# Nanobody Recognition of a Conjugal Transfer Protein

Target, a bacterial conjugal transfer protein (possibly one domain of it): MYGSTVVRGTTWILCPTCEGRTRVKVRDDAELKRVPLFCPKCKKETVIDLKQGNITIIKEPDAKTKS

Starting nanobody, the binder, with both chains numbered sequentially as shown: QVQLQESGGGLVQAGGSLRLSCAASGNISSFRAMGWYRQAPGKERELVASIYRRGPTDYADSVKGRFTISRDNAKNTVYLQMNSLKPEDTAVYYCAAARSSGYGIPENEAEFYDYWGQGTQVTVSS

Predicted structure:
């Protein structure tokens, strides 16, 4: 019996900020670590992890530049 | 369950316009996305336009500049304004809605949508 672990299909990642479709397409079982995700709808870049279908936003605090 | 009902289809000459409506039985502001798909005879169903909960829209390349998706949350209705219609736009048009909590839209985008209308025929004659 041949293995059945061949990943089929891909998924366009949704922007975690505006929920619009980005231009980043990944295989359904892909993992991403600290990948910059640009959203063409809201023009924001968000660094993300993707693991087991869950997106985590990696955001550095901006503690040095208060007005 | 959510019910979606399309209306506004019909016969129109090439170059003409139609506006499709999709009335929802539920509160459309709770959906992540709503959209329009179409299926011509002998063809696979294809995305026409999507509108996401926070406002962004997407269009198939073949309709950009001619079609506009919009919504009215107070009326629980999504619209598709179709201008400069071509015979190639002839199809059954389906309204769809997504409540899914996933991180993305599958390449088979129909899998993203949980609810579908029954379709309205649009026929564009030359």
């Amino acid at each position: 019996m041949y293995g059945s672990t061949v990943v089929r299909g891909t998924t366009w990642i949704l922007c975690p900020t505006c929920e619009g479709r980005t231009r980043v397409k990944v295989r359904d079982d892909a993992e991403l670590k600290r990948v910059p995700l640009f959203c063409p709808k809201c023009k924001k870049e968000t660094v993300i992890d993707l693991k087991q279908g869950n997106i985590t936003i990696i955001k550095e605090p901006d503690a040095k530049t208060k007005s | 369950q959510v019910q979606l009902q399309e209306s506004g289809g019909g016969l129109v000459q090439a170059g003409g316009s139609l506006r499709l409506s999709c009335a929802a039985s539920g509160n459309i502001s709770s959906f992540r996305a709503m959209g329009w798909y179409r299926q011509a005879p002998g063809k696979e169903r294809e995305l026409v336009a999507s509108i996401y909960r926070r406002g962004p829209t997407d269009y198939a390349d073949s309709v950009k500049g001619r079609f506009t998706i919009s919504r009215d949350n107070a009326k629980n209705t999504v619209y598709l304004q179709m201008n400069s219609l071509k015979p190639e736009d002839t199809a059954v048009y389906y309204c769809a809605a997504a409540r899914s909590s996933g991180y993305g839209i599958p390449e088979n985008e129909a899998e993203f949508y949980d609810y579908w209308g029954q379709g309205t025929q649009v026929t564009v004659s030359s």

Every structure and every outcome described here was computed, not measured in a laboratory.

## CDR3 from Tyr103 to Glu107

The first design combined Tyr103Lys and Ile105Asn in the binder's CDR3. The predicted effect was strongly negative, and the starting nanobody remained the running best. There, Tyr103 had packed against the target's Thr11, Ile13, Leu50, Gly53 and Ile55, while Ile105 had lain against Leu14 and Arg21. Both also shared backbone hydrogen bonds with the target, at Leu14 and Trp12. The new side chains could not be placed with confidence. Probably a charge and a polar amide suited this largely nonpolar surface poorly, though the pair was not separated.

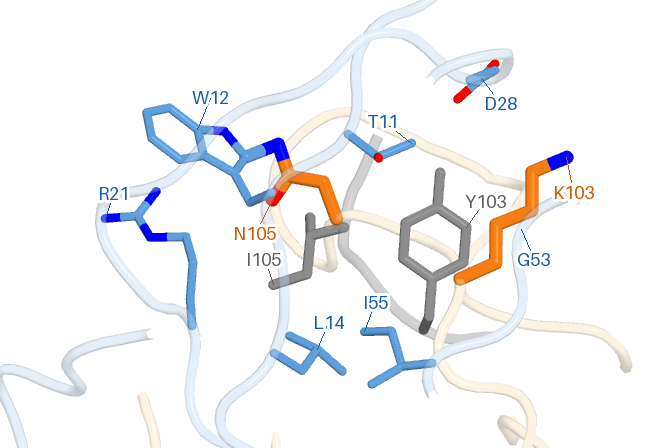
Tyr103Lys and Ile105Asn near the target's Trp12, Leu14 and Ile55, with old side chains in gray, new ones in orange and target residues in blue. Here and below, any dashes link polar atoms that lie close in one sampled model; the text goes by what most predictions agree on, which may be fewer bonds.

Next came Gly104Asp with Ile105Phe, again built on the starting nanobody. This brought another large predicted loss, and the pair was dropped. Gly104, having no side chain, had made only slight contact with the target's Thr11 to Leu14; Ile105 had packed on Leu14 and Arg21. No reliable new contacts were modelled. A likely difficulty was the negative charge of Asp104 beside nonpolar residues, but Phe105 may have contributed.

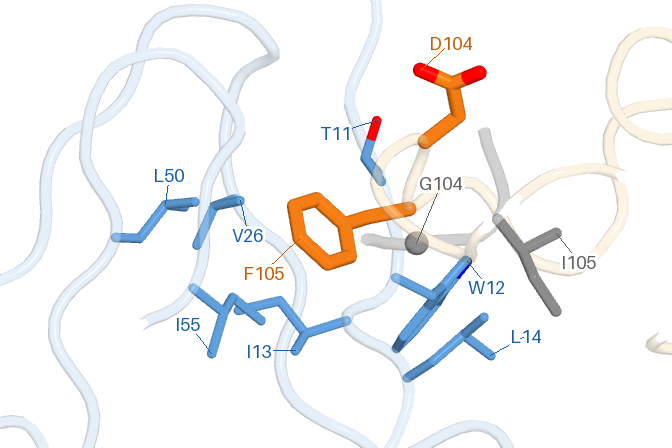
Gly104Asp and Ile105Phe laid onto the earlier design's pose, near the target's Ile13, Leu14 and Leu50.

Another design paired Tyr103Lys with Glu107Tyr. It was predicted to be far worse, so the starting nanobody still stood. Tyr103 had supplied the broad packing already described, and Glu107 had joined the target's Thr10 through both a backbone hydrogen bond and a further hydrogen bond. Tyr107 lacked the carboxylate of Glu107, which may have cost the polar contact at Thr10. The design could not show how much of the loss belonged to Lys103.

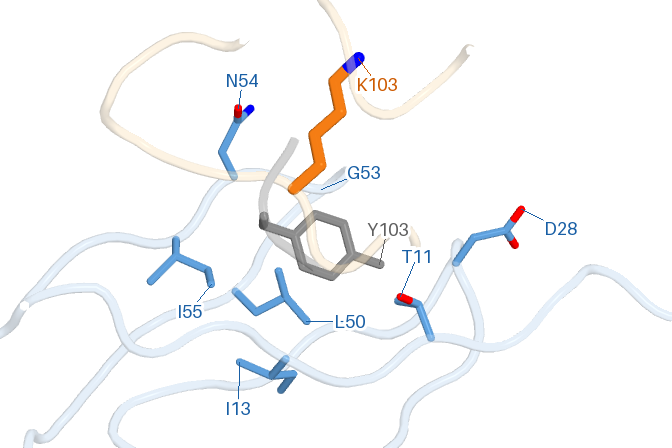
Tyr103Lys near the target's Ile13, Leu50 and Ile55.

## The CDR2 charges and Gly104

In CDR2, Arg53Lys was joined by Asp58Pro. A large predicted loss followed, and neither replacement was kept. Arg53 had formed a salt bridge with the target's Glu19, and Asp58 had formed salt bridges with its Arg21 and Lys41. Lys53 kept the positive charge, but Pro58 had none to offer the two basic residues. That missing negative charge is a plausible reason for the result, although Lys53 cannot be cleared.

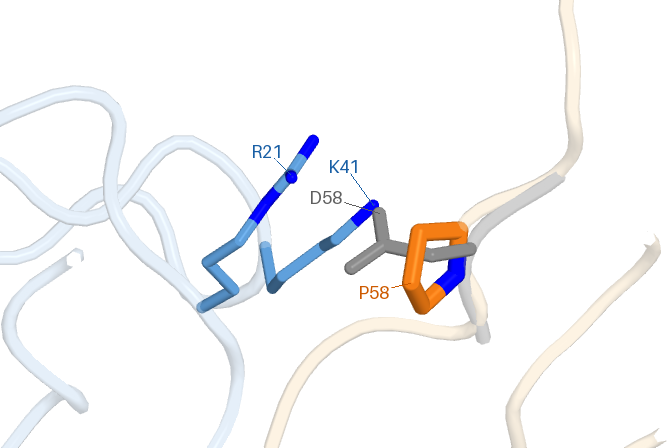
Asp58Pro laid onto the earlier design's pose, facing the target's Arg21 and Lys41.

Arg53His and Gly104Trp were then tried together, one in each loop. The computed outcome was much poorer than the running best, which did not change. Arg53 had bridged to the target's Glu19, while Gly104 had only grazed Thr11 to Leu14. Trp104 put the largest natural side chain where there had been none, so crowding may have been the problem. His53, a weaker carrier of positive charge than arginine, remained a second suspect.

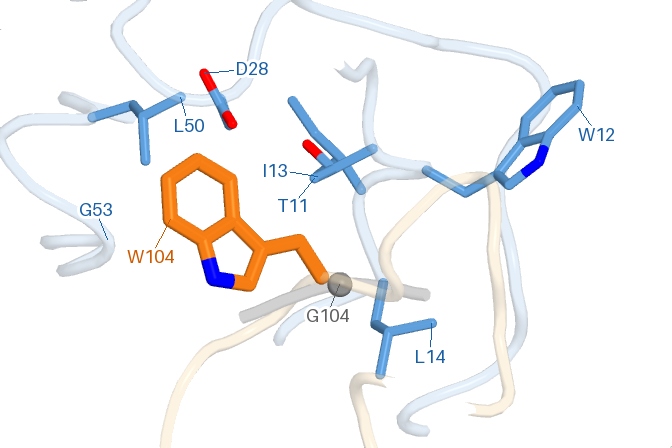
Gly104Trp near the target's Trp12, Ile13 and Leu50.

Tyr103Pro and Gly104Phe changed two neighbors in CDR3. The predicted effect was severely negative, leaving the starting nanobody in place. Tyr103 had combined side-chain packing with a backbone hydrogen bond to the target's Leu14. Proline lacks the backbone N–H of other residues, so it may have disturbed that pairing. Phe104 was introduced at the same time, and its share was unresolved.

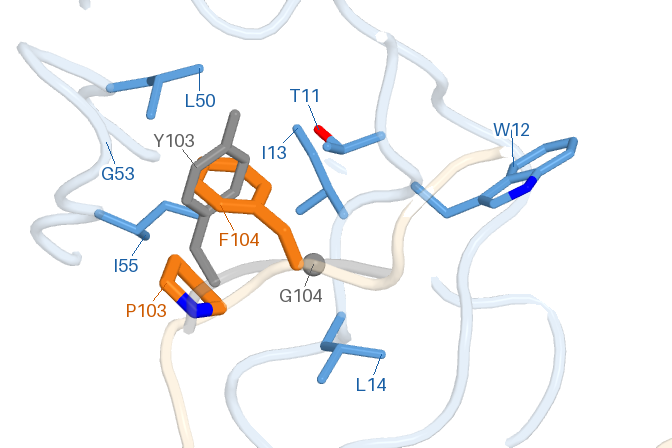
Tyr103Pro and Gly104Phe near the target's Thr11, Leu14 and Ile55.

## Contacts shared between CDR2 and CDR3

The following design carried Thr57Gln in CDR2 and Tyr103Lys in CDR3. It suffered a large predicted loss and was set aside. Thr57 had used its backbone to hydrogen-bond with the target's Lys41, an interaction that did not depend directly on its side chain. Tyr103 had packed across Thr11, Ile13, Leu50, Gly53 and Ile55. Exchanging that aromatic surface for a charged chain was the more readily explained change, but the contribution of Gln57 was not isolated.

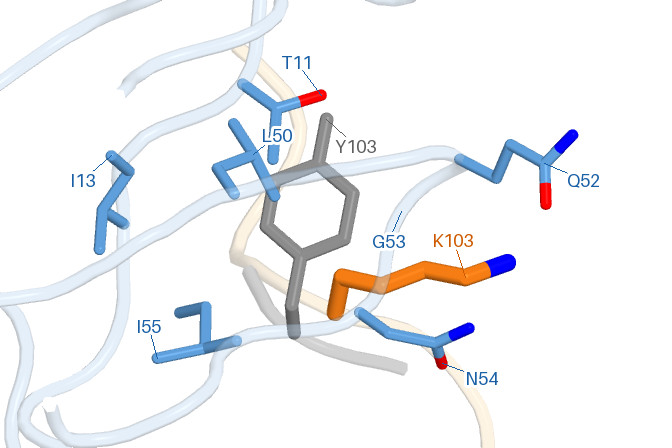
Tyr103Lys near the target's Ile13, Leu50 and Asn54.

Arg54Gln was combined with Pro106Asn. The result was predicted to be far below the running best, and both replacements were discarded. Arg54 had packed on the target's Cys18 and Glu19; Pro106 had touched Thr10 and Thr11 only lightly. Gln54 was polar but uncharged, so it may have been a poorer partner for acidic Glu19. The slight contacts of Pro106 gave little clue to the effect of Asn106.

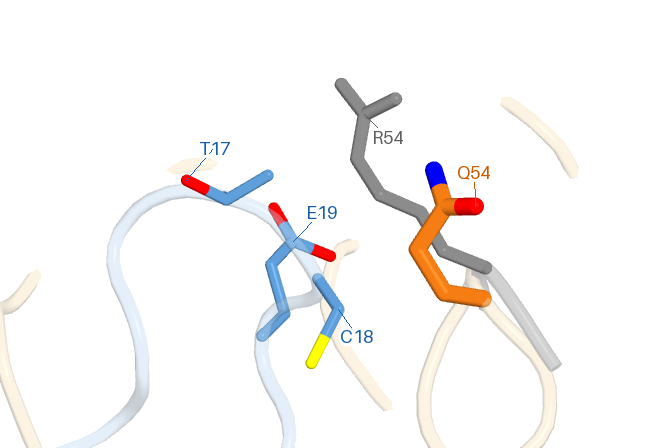
Arg54Gln near the target's Thr17, Cys18 and Glu19.

Arg53Asp and Arg54Ile altered adjacent CDR2 positions. This design, too, was computed to be much worse, and the starting nanobody was retained. Arg53 had made a salt bridge with the target's Glu19, and Arg54 had packed beside the same residue and Cys18. Asp53 reversed the charge facing Glu19, which would be expected to replace attraction with repulsion. Ile54 removed a second positive charge, so the two effects could not be divided.

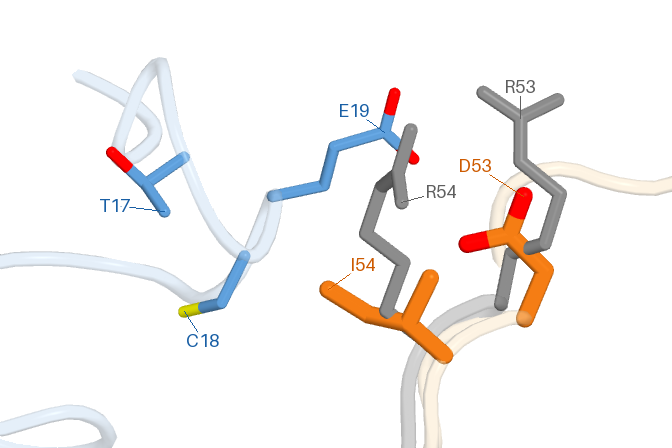
Arg53Asp and Arg54Ile laid onto the earlier design's pose, near the target's Cys18 and Glu19.

A further design joined Pro56Val in CDR2 to Gly102Thr in CDR3. There was a large predicted loss, and the pair went no further. Pro56 had packed on the target's Cys18, Gly20 and Lys41, whereas Gly102 had made only marginal contact with Leu14. Valine was also nonpolar, so polarity offered no simple explanation. The contacts did not settle which replacement was responsible.

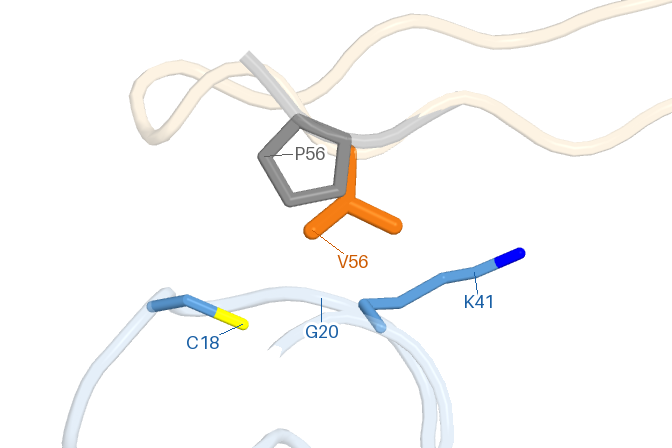
Pro56Val laid onto the earlier design's pose, near the target's Cys18, Gly20 and Lys41.

## Arg32 and the center of CDR3

Arg32Lys in CDR1 was tested with Gly104Thr in CDR3. The predicted effect was negative, a clear loss though a less severe one than those before it. The running best stayed the same. Arg32 had lightly touched the target's Leu14 and Glu19, and Gly104 had skimmed Thr11 to Leu14. Lys32 preserved the positive charge, while Thr104 added a small, partly polar side chain. Neither was placed confidently, so the contacts left the cause open.

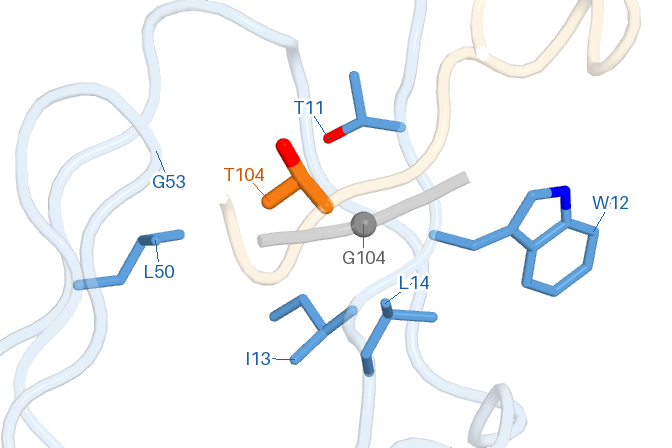
Gly104Thr near the target's Thr11, Ile13 and Leu50.

Tyr103Leu then appeared with Glu107Asp. A plain predicted loss followed, and neither was adopted. Leu103 was nonpolar but lacked the aromatic ring that had packed on the target's Thr11, Ile13, Leu50, Gly53 and Ile55. Asp107 kept the negative charge of Glu107 on a shorter side chain, which may have weakened the contact with Thr10. With both positions altered, the cause stayed uncertain.

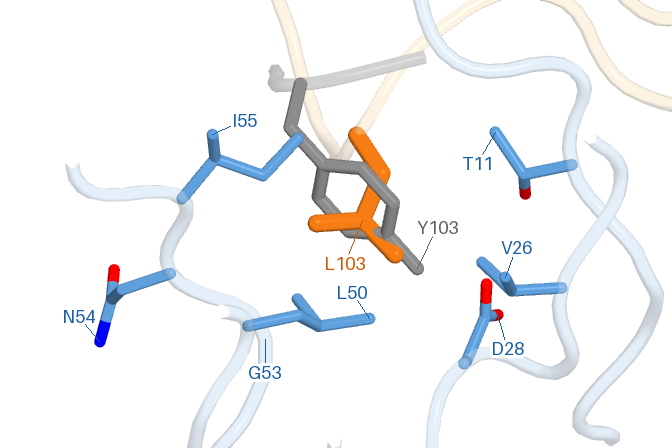
Tyr103Leu near the target's Val26, Leu50 and Ile55.

Gly102Thr and Gly104Leu came next, filling two glycine positions on either side of Tyr103. They gave a clear predicted gain and became the new running best. Leu104 now packed on the target's Thr11, Ile13, Asp28, Leu50 and Gly53, and the side chain of Thr102 hydrogen-bonded to the backbone of Gly53. Arg32 gained packing on Leu14 and Glu19 and a salt bridge with Glu19. Tyr103, however, gave up its packing on Thr11, Ile13 and Leu50. The likeliest benefit was a nonpolar side chain at 104 meeting a mostly nonpolar patch, though Thr102 could not be separated from it.

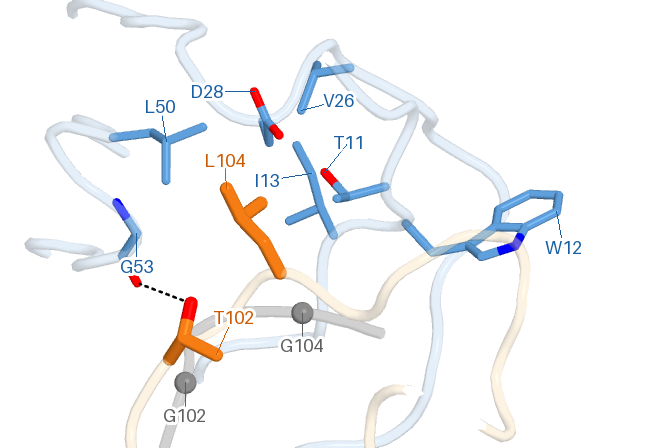
Gly102Thr and Gly104Leu near the target's Ile13, Leu50 and Gly53.

## CDR2 charges and the edges of CDR3

On that improved nanobody, Arg54Lys was paired with Asp58Glu. The prediction again moved clearly upward, and both replacements were carried forward. Arg54 had packed on the target's Cys18 and Glu19 and bridged to Glu19. Lys54 kept the packing and added a side-chain hydrogen bond to the backbone of Thr17, but its salt bridge was no longer listed. Glu58 held its salt bridge with Lys41, while the one with Arg21 was absent from this model. Arg32 also lost its packing on Glu19. Both replacements preserved charge, which fits the retained contacts but does not fully explain the gain.

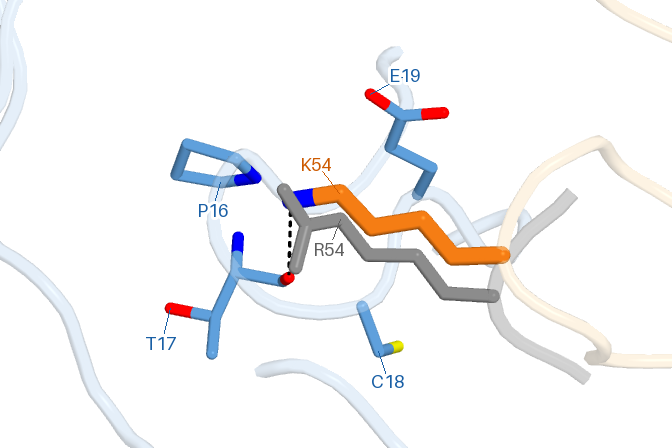
Arg54Lys near the target's Thr17, Cys18 and Glu19.

Tyr103Met was next, together with Asp114Asn near the end of CDR3. This produced another plain predicted gain, and the new nanobody became the running best. Met103 kept the backbone hydrogen bonds with the target's Leu14 and Gly53 and the packing on Leu14 and Ile55, but lost Tyr103's packing on Pro16 and Asn54. Thr102 lost its hydrogen bond to Gly53. Residue 114 had no steady target contact before or after. The contacts alone did not account for the improvement.

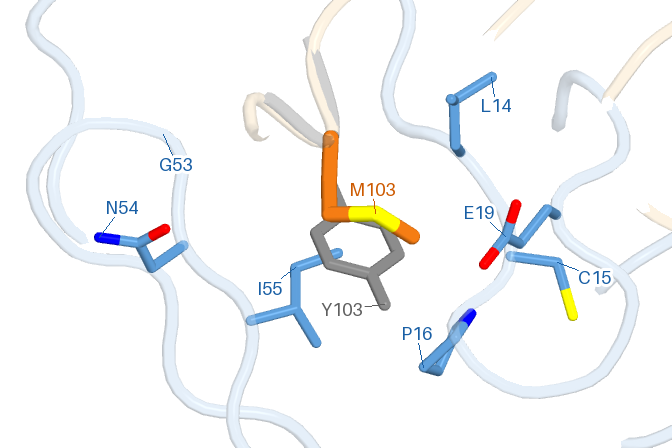
Tyr103Met near the target's Leu14, Pro16 and Ile55.

Tyr52Gln in CDR2 was combined with Pro106Val in CDR3. The computed result was far worse, and the running best was left intact. Tyr52 had packed on the target's Gly20 and Arg21; Pro106 had brushed Thr10, Thr11 and Trp12. Gln52 lacked an aromatic face, a possible reason for the loss, but Val106 was not tested apart from it.

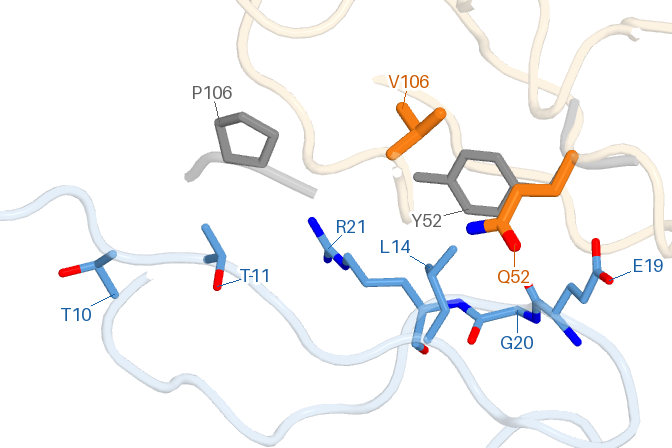
Tyr52Gln and Pro106Val laid onto the earlier design's pose, near the target's Thr11, Gly20 and Arg21.

The overall best was therefore the nanobody carrying Arg54Lys, Asp58Glu, Gly102Thr, Tyr103Met, Gly104Leu and Asp114Asn, with a large predicted gain over the start: QVQLQESGGGLVQAGGSLRLSCAASGNISSFRAMGWYRQAPGKERELVASIYRKGPTEYADSVKGRFTISRDNAKNTVYLQMNSLKPEDTAVYYCAAARSSTMLIPENEAEFYNYWGQGTQVTVSS

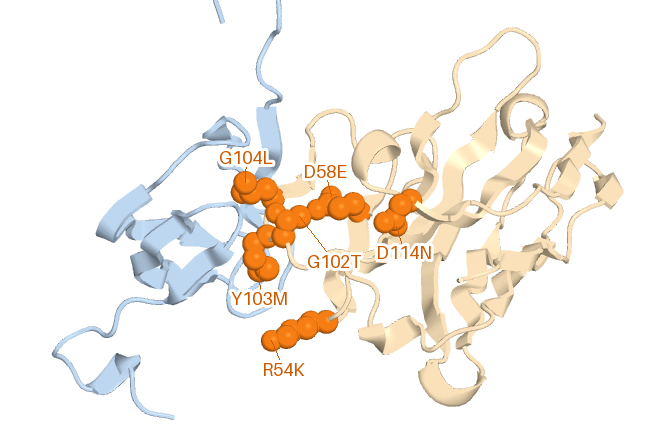
The whole final complex, with the target in pale blue, the binder in pale orange and the side chains that differ from the start as orange spheres.

## What this target wants from a binder

The predictions favored a nonpolar CDR3 center. Leucine at 104 suited the surface around the target's Ile13 and Leu50, whereas designs with aspartate, threonine, phenylalanine or tryptophan there fared worse. At 103, tyrosine and methionine both appeared in successful designs; those with lysine, proline or leucine lost ground, always alongside another replacement. Isoleucine at 105 and glutamate at 107 were best left alone, and their backbone hydrogen bonds helped join CDR3 to Trp12 and Thr10.

CDR2 called for matched charges: arginine at 53 facing Glu19, arginine or lysine at 54, and aspartate or glutamate at 58 for the basic Arg21 and Lys41. Glu109 also bridged to Arg21, and Arg32 to Glu19. Tyr52 and Pro56 supplied packing, and the designs that replaced them were predicted to fail badly.

The predictions advised against charge at 103 or 104, bulky aromatics at 104, and lost or reversed charge in CDR2. These remained cautious lessons, because every design changed two positions at once. Threonine at 102 showed why: it appeared in both a losing and a winning design, so its partners mattered.